Researcher: How does a binder hold a surface where greasy side chains sit beside acidic groups and a flexible, glycine-rich tail? That is the problem posed by the thiamine biosynthesis protein ThiS from Desulfosarcina alkanivorans.

The target sequence is: MPGGVRGGGREAPLYSIGQLPLGAKIQGNGSVEETMDIQLNGRRTSVATGTTIGDLIRAKDLDPTTVVVERNLAIVASADWDRITLQGNDTLEILRFVGGG

The starting nanobody is: QVQLQESGGGLVAAGGSLRLSCAASGNIYRILQMGWYRQAPGKERELVASILVGGITNYADSVKGRFTISRDNAKNTVYLAMASLKPEDTAVYYCAAGIRLRPGAGLPGLNVKQYWGQGTQVTVSS

Computed backbone of the complex, before any changes:
């Protein structure tokens, strides 16, 4: 039985990326450090203006073949991640199953 | 709310085959991932196979070449075809899915949650 009683909440959701809202800011281009807020996995997160989805995936060191990205409720294929620059108030879900070992 | 219903487990001799099924039902907007975990007595639960909404599959090294995950999107059902079974594959197998629910009252934007089945026992005898 996974984590005890159902409905639970005892285990963290396996599809969530831990807590990395990138707790520090991500620097997108280096010339001016402007930031904007997005919702990443349900948490308000500050990112540098100019940050792409691909930049976030690389910063989290995620294998693109194991990850699903949904931006504003639309699936974004990995081939498009470097073409999509995040915008303020985007809702981004980055999901993968957590492996056992 | 979502439920995952597993079936297909049982006892099989080494070298044999089984096919597990897991059907998801409930207030589903989109299934983002489905997959199978297993937990043998005294061991941690491990991911066995997964399939993403775009169709990409992943397998644990210990099952590559012997197990095949597939999905029937019309039925919200994932399958695990297990061949060349070994006693080491004995475990409770759990279906898991990452699912976005349909919003209530027309509001969008709910988080994706992970759901689990109750588990089905697979026992491979020597």
């Amino acid at each position: 039985m996974p984590g005890g009683v159902r409905g639970g909440g005892r285990e963290a959701p396996l599809y969530s990326i831990g807590q990395l809202p990138l707790g520090a800011k991500i620097q997108g281009n280096g010339s001016v450090e402007e930031t904007m807020d997005i919702q990443l996995n349900g948490r308000r997160t500050s990112v540098a203006t100019g940050t792409t989805i691909g930049d976030l995936i690389r910063a989290k060191d995620l294998d693109p073949t194991t990850v699903v990205v949904e931006r504003n409720l639309a699936i974004v294929a990995s081939a498009d991640w470097d073409r999509i620059t995040l915008q303020g108030n985007d809702t981004l879900e980055i999901l993968r199953f957590v492996g056992g070992g | 709310q979502v439920q995952l219903q597993e079936s297909g487990g049982g006892l099989v001799a080494a070298g044999g085959s089984l096919r597990l099924s897991c059907a998801a039902s409930g207030n589903i907007y989109r299934i983002l991932q489905m997959g199978w975990y297993r937990q043998a007595p005294g061991k941690e639960r491990e991911l066995v196979a997964s399939i993403l909404v775009g169709g990409i599959t992943n397998y644990a090294d210990s099952v590559k070449g012997r197990f095949t995950i597939s999905r029937d999107n019309a039925k919200n059902t994932v399958y695990l075809a297990m061949a060349s079974l070994k006693p080491e594959d004995t475990a409770v197998y759990y279906c898991a899915a990452g699912i976005r629910l349909r919003p209530g009252a027309g509001l969008p934007g709910l988080n994706v949650k992970q759901y689990w089945g109750q588990g089905t026992q697979v026992t491979v005898s020597s």

Modeller: It has to bury the greasy parts while satisfying the polar ones. All structures and effects here come from computed predictions, not measurements. Numbering runs sequentially along each chain, without an antibody scheme. Each candidate is compared with the template, the best design so far.

Researcher: What does the nanobody mutation R100→M do in CDR3?

Modeller: It is predicted to impair binding severely. The arginine forms a salt bridge with target E70 and rests against target L73. With methionine, no reliable complex emerges, which suggests that a long, greasy chain cannot replace the charge.

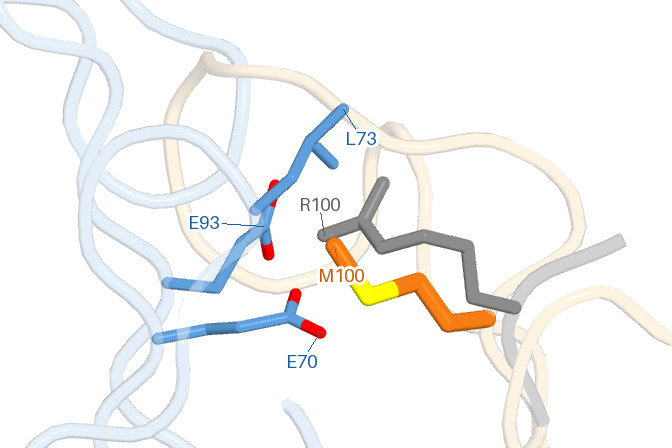
R100→M overlaid on the template's pose near target E70, L73 and E93, with the old side chain gray, the new one orange and target residues blue. Each close-up shows one of several predicted models, with close polar atoms joined by dashes; the text follows the consensus of the predictions, so the two can differ.

Researcher: And Y29→F, in CDR1?

Modeller: Predicted binding is essentially unchanged. Tyrosine only grazes target L73, and phenylalanine finds no consistent partner, so the hydroxyl seems dispensable. The nanobody repositions, trading some contacts for others, and the template keeps Y29.

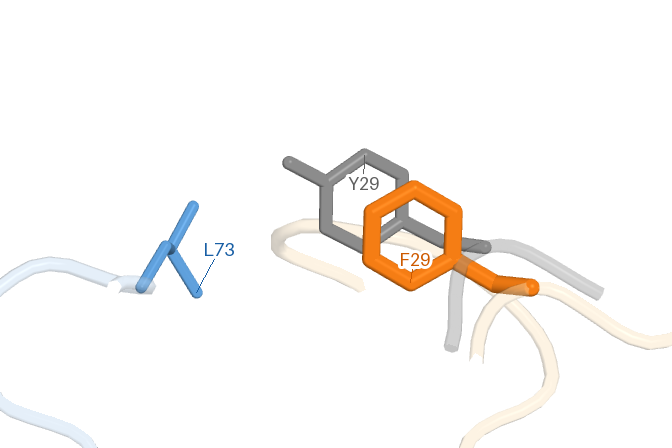
Y29→F beside target L73.

Researcher: What about Q33→L, also in CDR1?

Modeller: This candidate is expected to be a stronger binder and becomes the template. Glutamine lies against target V68, R96 and F97 and hydrogen-bonds to the backbone of L95 and F97. Leucine gives up those bonds but makes nonpolar contact with all these residues, probably a better match for so greasy a patch. The nanobody also resettles, and its Q114 gains a hydrogen bond to the backbone of target V98.

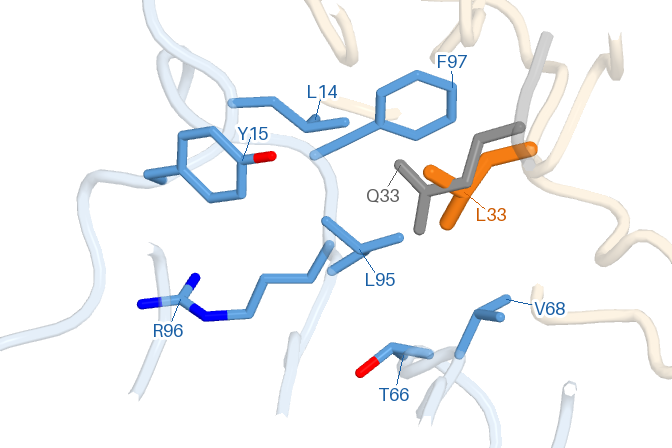
Q33→L among target V68, L95, R96 and F97.

Researcher: How does L32→I fare next door?

Modeller: It is predicted to weaken binding greatly. Leucine leans on target E70 and L95, whereas the isoleucine candidate has no dependable placement. The two are equal in size, so branching close to the backbone may be the difficulty.

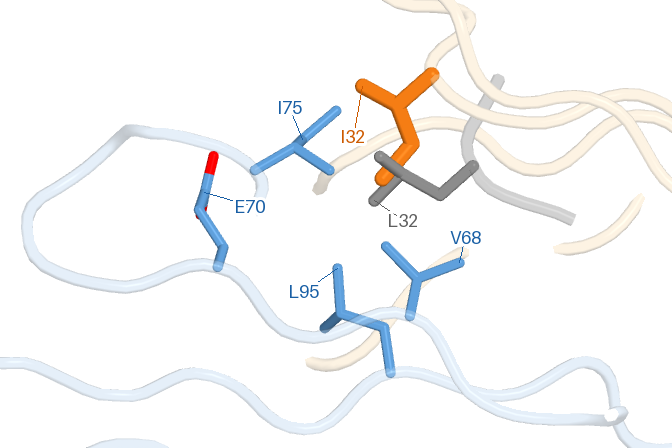
L32→I near target V68, E70, I75 and L95.

Researcher: Take L33→P/V112→A, in CDR1 and CDR3.

Modeller: Together they give what is expected to be a much weaker binder, with no trustworthy pose. L33 covers the patch around target V68 and F97, while V112 meets target L14 and L95. Proline could distort the backbone and alanine removes nonpolar surface, but their effects cannot be separated.

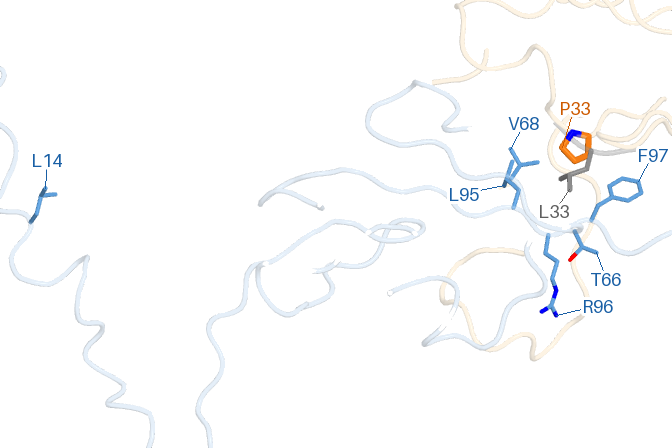
L33→P near target V68, L95, R96 and F97.

Researcher: What happens with G109→R in CDR3?

Modeller: No real change in binding is predicted, and the template stays. Neither residue engages the target steadily, so the added charge apparently has no partner.

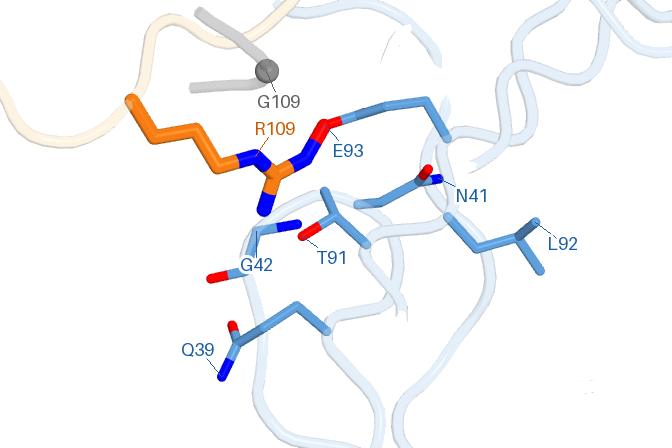
G109→R, with the old binder overlaid on the new pose, near target Q39, N41 and E93.

Researcher: And K113→S, further along that loop?

Modeller: That is predicted to impair binding sharply. In this template, lysine forms a salt bridge with E11 in the target's N-terminal stretch. Serine lacks both the reach and the charge, which may be why the complex becomes uncertain.

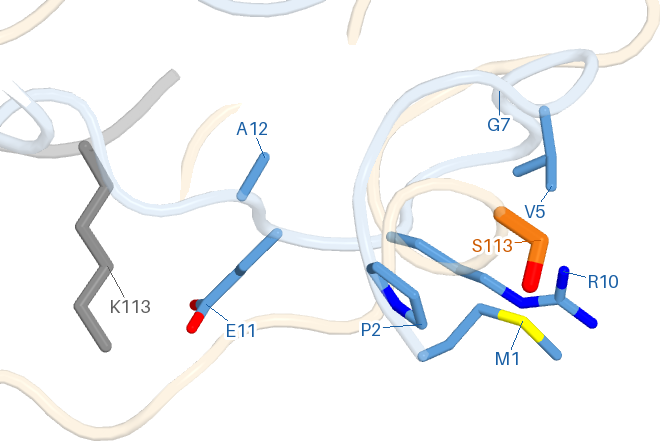
K113→S overlaid on the template's pose near target R10, E11 and A12.

Researcher: What does L52→I do in CDR2?

Modeller: It is predicted to strengthen binding and is carried forward. Both isomers touch target T66 and V68, so direct contacts don't explain the gain. Isoleucine may seat the nanobody better: its L32 regains target V68, its L47 regains F97, and its N58 bonds to the backbone of T65, although Q114 loses its bond to target V98.

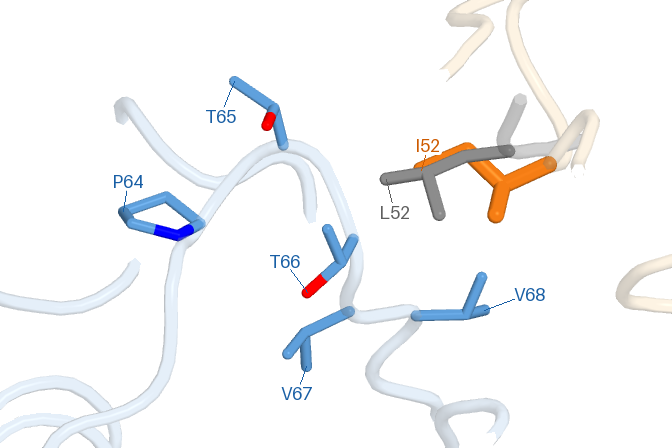
L52→I beside target T65, T66 and V68.

Researcher: How about I56→Q in the same loop?

Modeller: Binding is expected to stay about level, so the template stands. Either side chain rests on target T65, suggesting that this spot tolerates polarity, though the nanobody's N58 loses its bond to that residue's backbone.

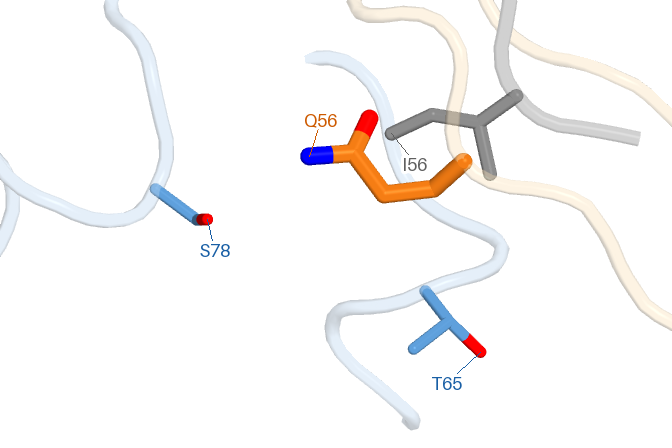
I56→Q near target T65 and S78.

Researcher: What of G35→Y, at the end of CDR1?

Modeller: A far weaker binder is expected. Glycine sits just within reach of target F97, and tyrosine leaves no convincing complex. Its ring probably takes space that F97 needs.

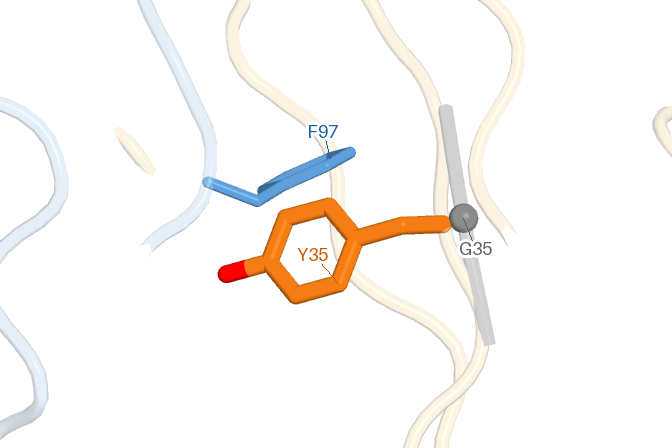
G35→Y overlaid on the template's pose beside target F97.

Researcher: Back in CDR2, what does I52→P do?

Modeller: Proline is predicted to weaken binding. It retains target V68 but loses T66, which both leucine and isoleucine reach. Its compact ring may cover too little surface or constrain the loop.

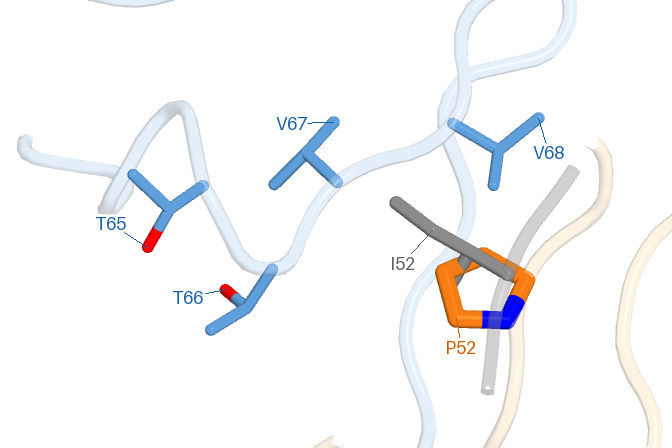
I52→P near target T66 and V68.

Researcher: Consider I56→S/G98→I, in CDR2 and CDR3.

Modeller: The pair is predicted to improve binding, and both enter the template. Serine keeps the contact with target T65. Where glycine only brushes target L14 and F97, isoleucine lies against R96 and F97, and the nanobody adjusts its position. Filling that gap is a plausible benefit, but neither mutation appears alone, so the credit stays with the pair.

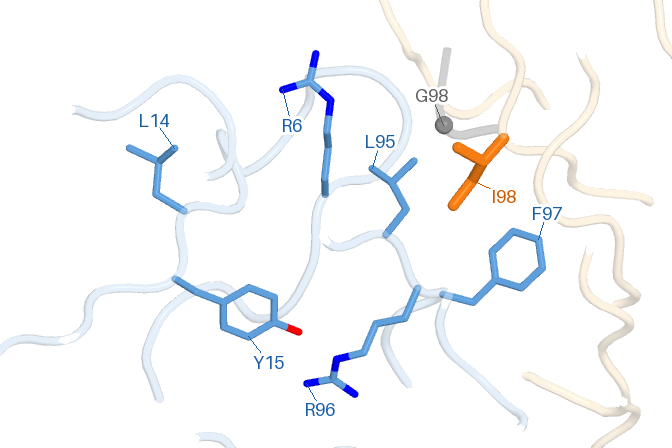
G98→I near target L14, L95, R96 and F97.

Researcher: What about L32→A in CDR1?

Modeller: This is expected to be a stronger binder, and it becomes the template. Leucine by now touches target V68, E70, I75 and L95, while alanine keeps only V68. However, the nanobody's I98 reaches target L95, and its R45 makes a backbone-to-backbone hydrogen bond with target G101. Given the isoleucine result too, I infer a crowded position where less bulk lets other residues settle.

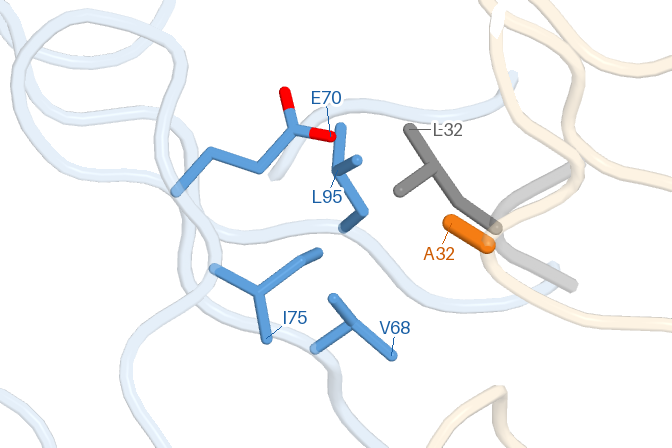
L32→A among target V68, E70, I75 and L95.

Researcher: And S50→N in CDR2?

Modeller: It is predicted to impair binding substantially. Like serine, asparagine touches target F97, and it adds a hydrogen bond to the backbone of T65. But the nanobody's L47 loses F97, its Y37 loses a bond to target V98, and its N58 loses one to target D63. The larger side chain seems to disturb its neighbours.

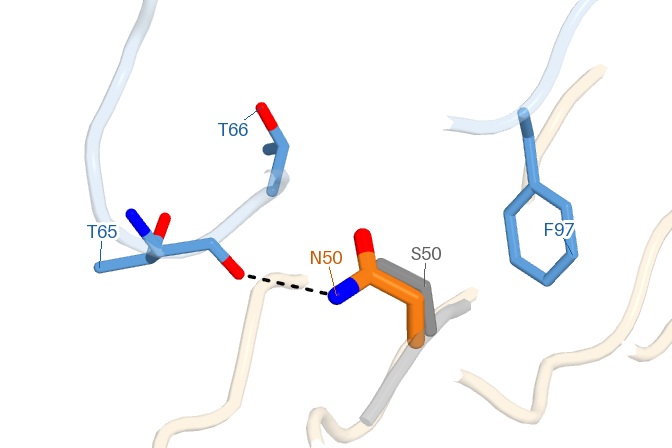
S50→N near target T65, T66 and F97.

Researcher: What follows from A96→G, at the base of CDR3?

Modeller: The candidate is expected to be a much weaker binder. Alanine's methyl supports target F97, which glycine hardly reaches. Hydrogen bonds from the nanobody's R45 and N58 also vanish, despite a new salt bridge between its R100 and target E93. A cavity or a looser backbone could be responsible.

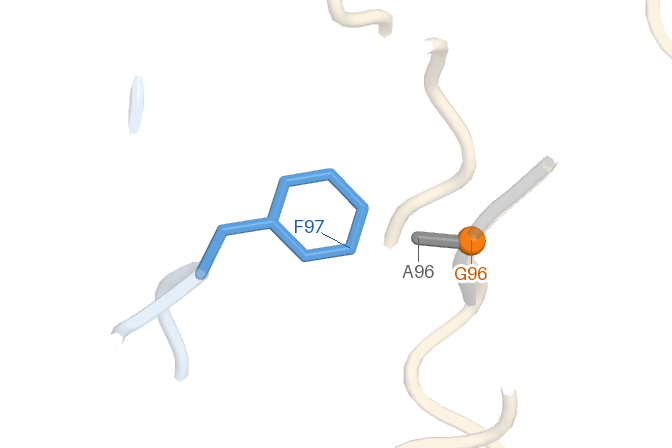
A96→G beside target F97.

Researcher: How does R30→Y do in CDR1?

Modeller: Predicted binding holds roughly steady, and the template keeps arginine. That arginine forms a salt bridge with target E70, bonds to the backbone of L73 and touches I75. Tyrosine hydrogen-bonds to E70 and lies against both it and I75, apparently an adequate substitute, even though the nanobody's V53 loses its contacts.

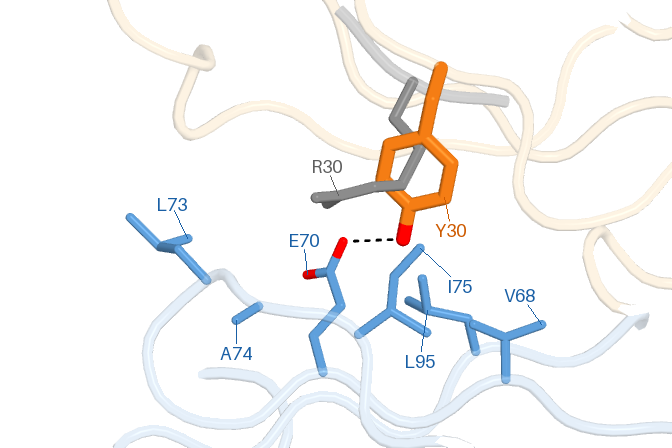
R30→Y near target E70, L73 and I75.

Researcher: What about G35→D in CDR1?

Modeller: It is predicted to weaken binding drastically, leaving the pose unresolved. Aspartate would put a charge where glycine skirts target F97. Since tyrosine fares just as badly, lack of room is the likelier shared cause.

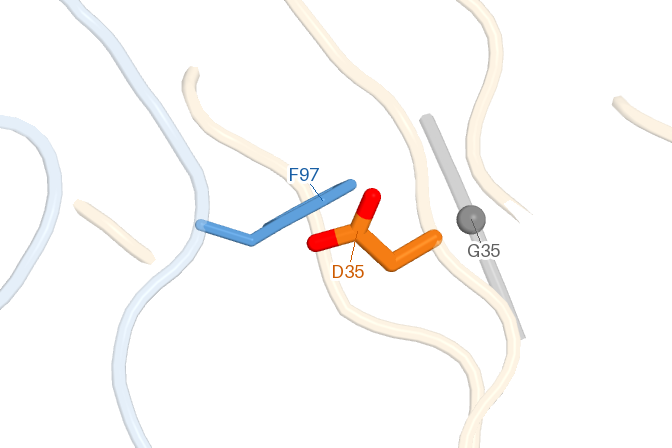
G35→D overlaid on the template's pose beside target F97.

Researcher: And V53→A in CDR2?

Modeller: A weaker binder is expected. Valine sits against target V68 and I75, while alanine scarcely meets either, probably leaving that greasy patch poorly covered. The nanobody's L47 also slips off target F97.

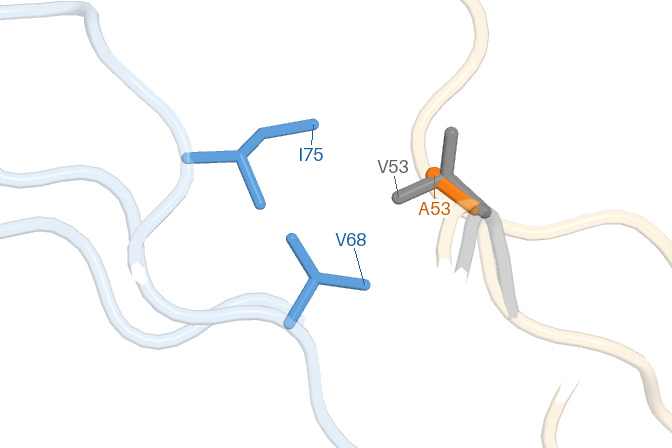
V53→A beside target V68 and I75.

Researcher: What does N58→E/A97→S do, in CDR2 and CDR3?

Modeller: This combination is predicted to impair binding. Asparagine hydrogen-bonds to target D63 and T65. Glutamate keeps the T65 bond but brings a negative charge close to D63. At position 97, alanine and serine both merely brush target F97. Repulsion is a reasonable suspect, though the mutations are not separated.

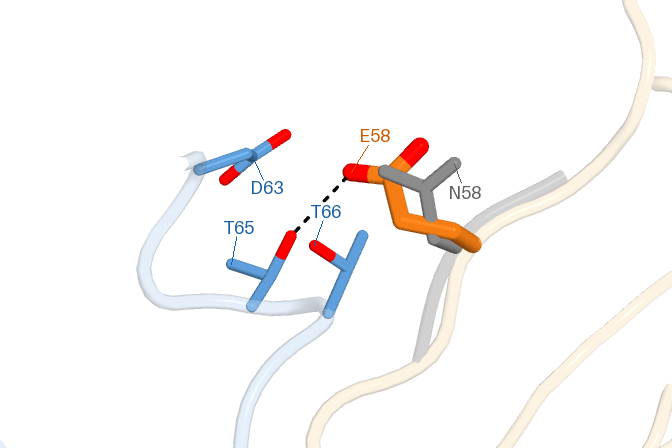
N58→E near target D63, T65 and T66.

Researcher: Which design comes out best overall?

Modeller: The one carrying L32→A/Q33→L/L52→I/I56→S/G98→I. It has a confidently modelled interface and is expected to be a far stronger binder than the start.

Its sequence is: QVQLQESGGGLVAAGGSLRLSCAASGNIYRIALMGWYRQAPGKERELVASIIVGGSTNYADSVKGRFTISRDNAKNTVYLAMASLKPEDTAVYYCAAIIRLRPGAGLPGLNVKQYWGQGTQVTVSS

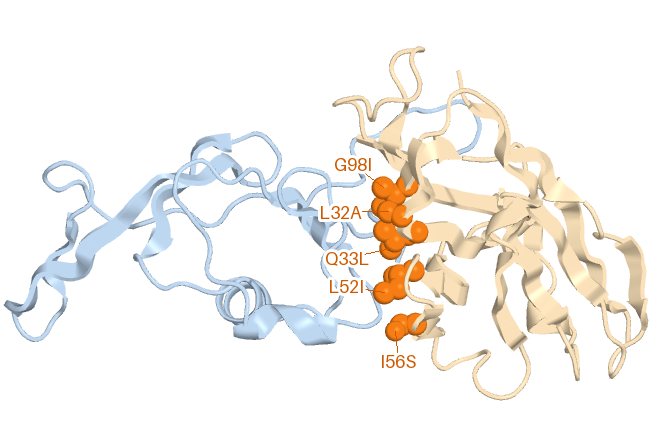
The final complex, with the target pale blue, the nanobody pale orange and side chains that differ from the start as orange spheres.

Researcher: So what does this target want from a binder?

Modeller: The predictions favor a close, largely nonpolar fit around target F97, V68 and L95. The nanobody supplies it with leucine at 33, isoleucine at 52 and valine at 53, alongside I98 and framework Y37 and L47. Small residues matter too: alanine at 32, and glycine at 35, serine at 50 and alanine at 96 around target F97.

Around that core, they favor arginine at 100 for target E70, with arginine or tyrosine at 30, and a neutral hydrogen-bonding residue at 58 for target D63 and T65. The nanobody's Y37, R45 and Q114 hold the backbone of the target's tail. Lysine at 113 is worth keeping, although its salt bridge is not part of the final interface. Positions 29, 56 and 109 look more forgiving.

They disfavor added bulk at 35 or 50, isoleucine at 32, proline at 52, trimming 53 or 96, removing the charge at 100, and probably an acid facing target D63.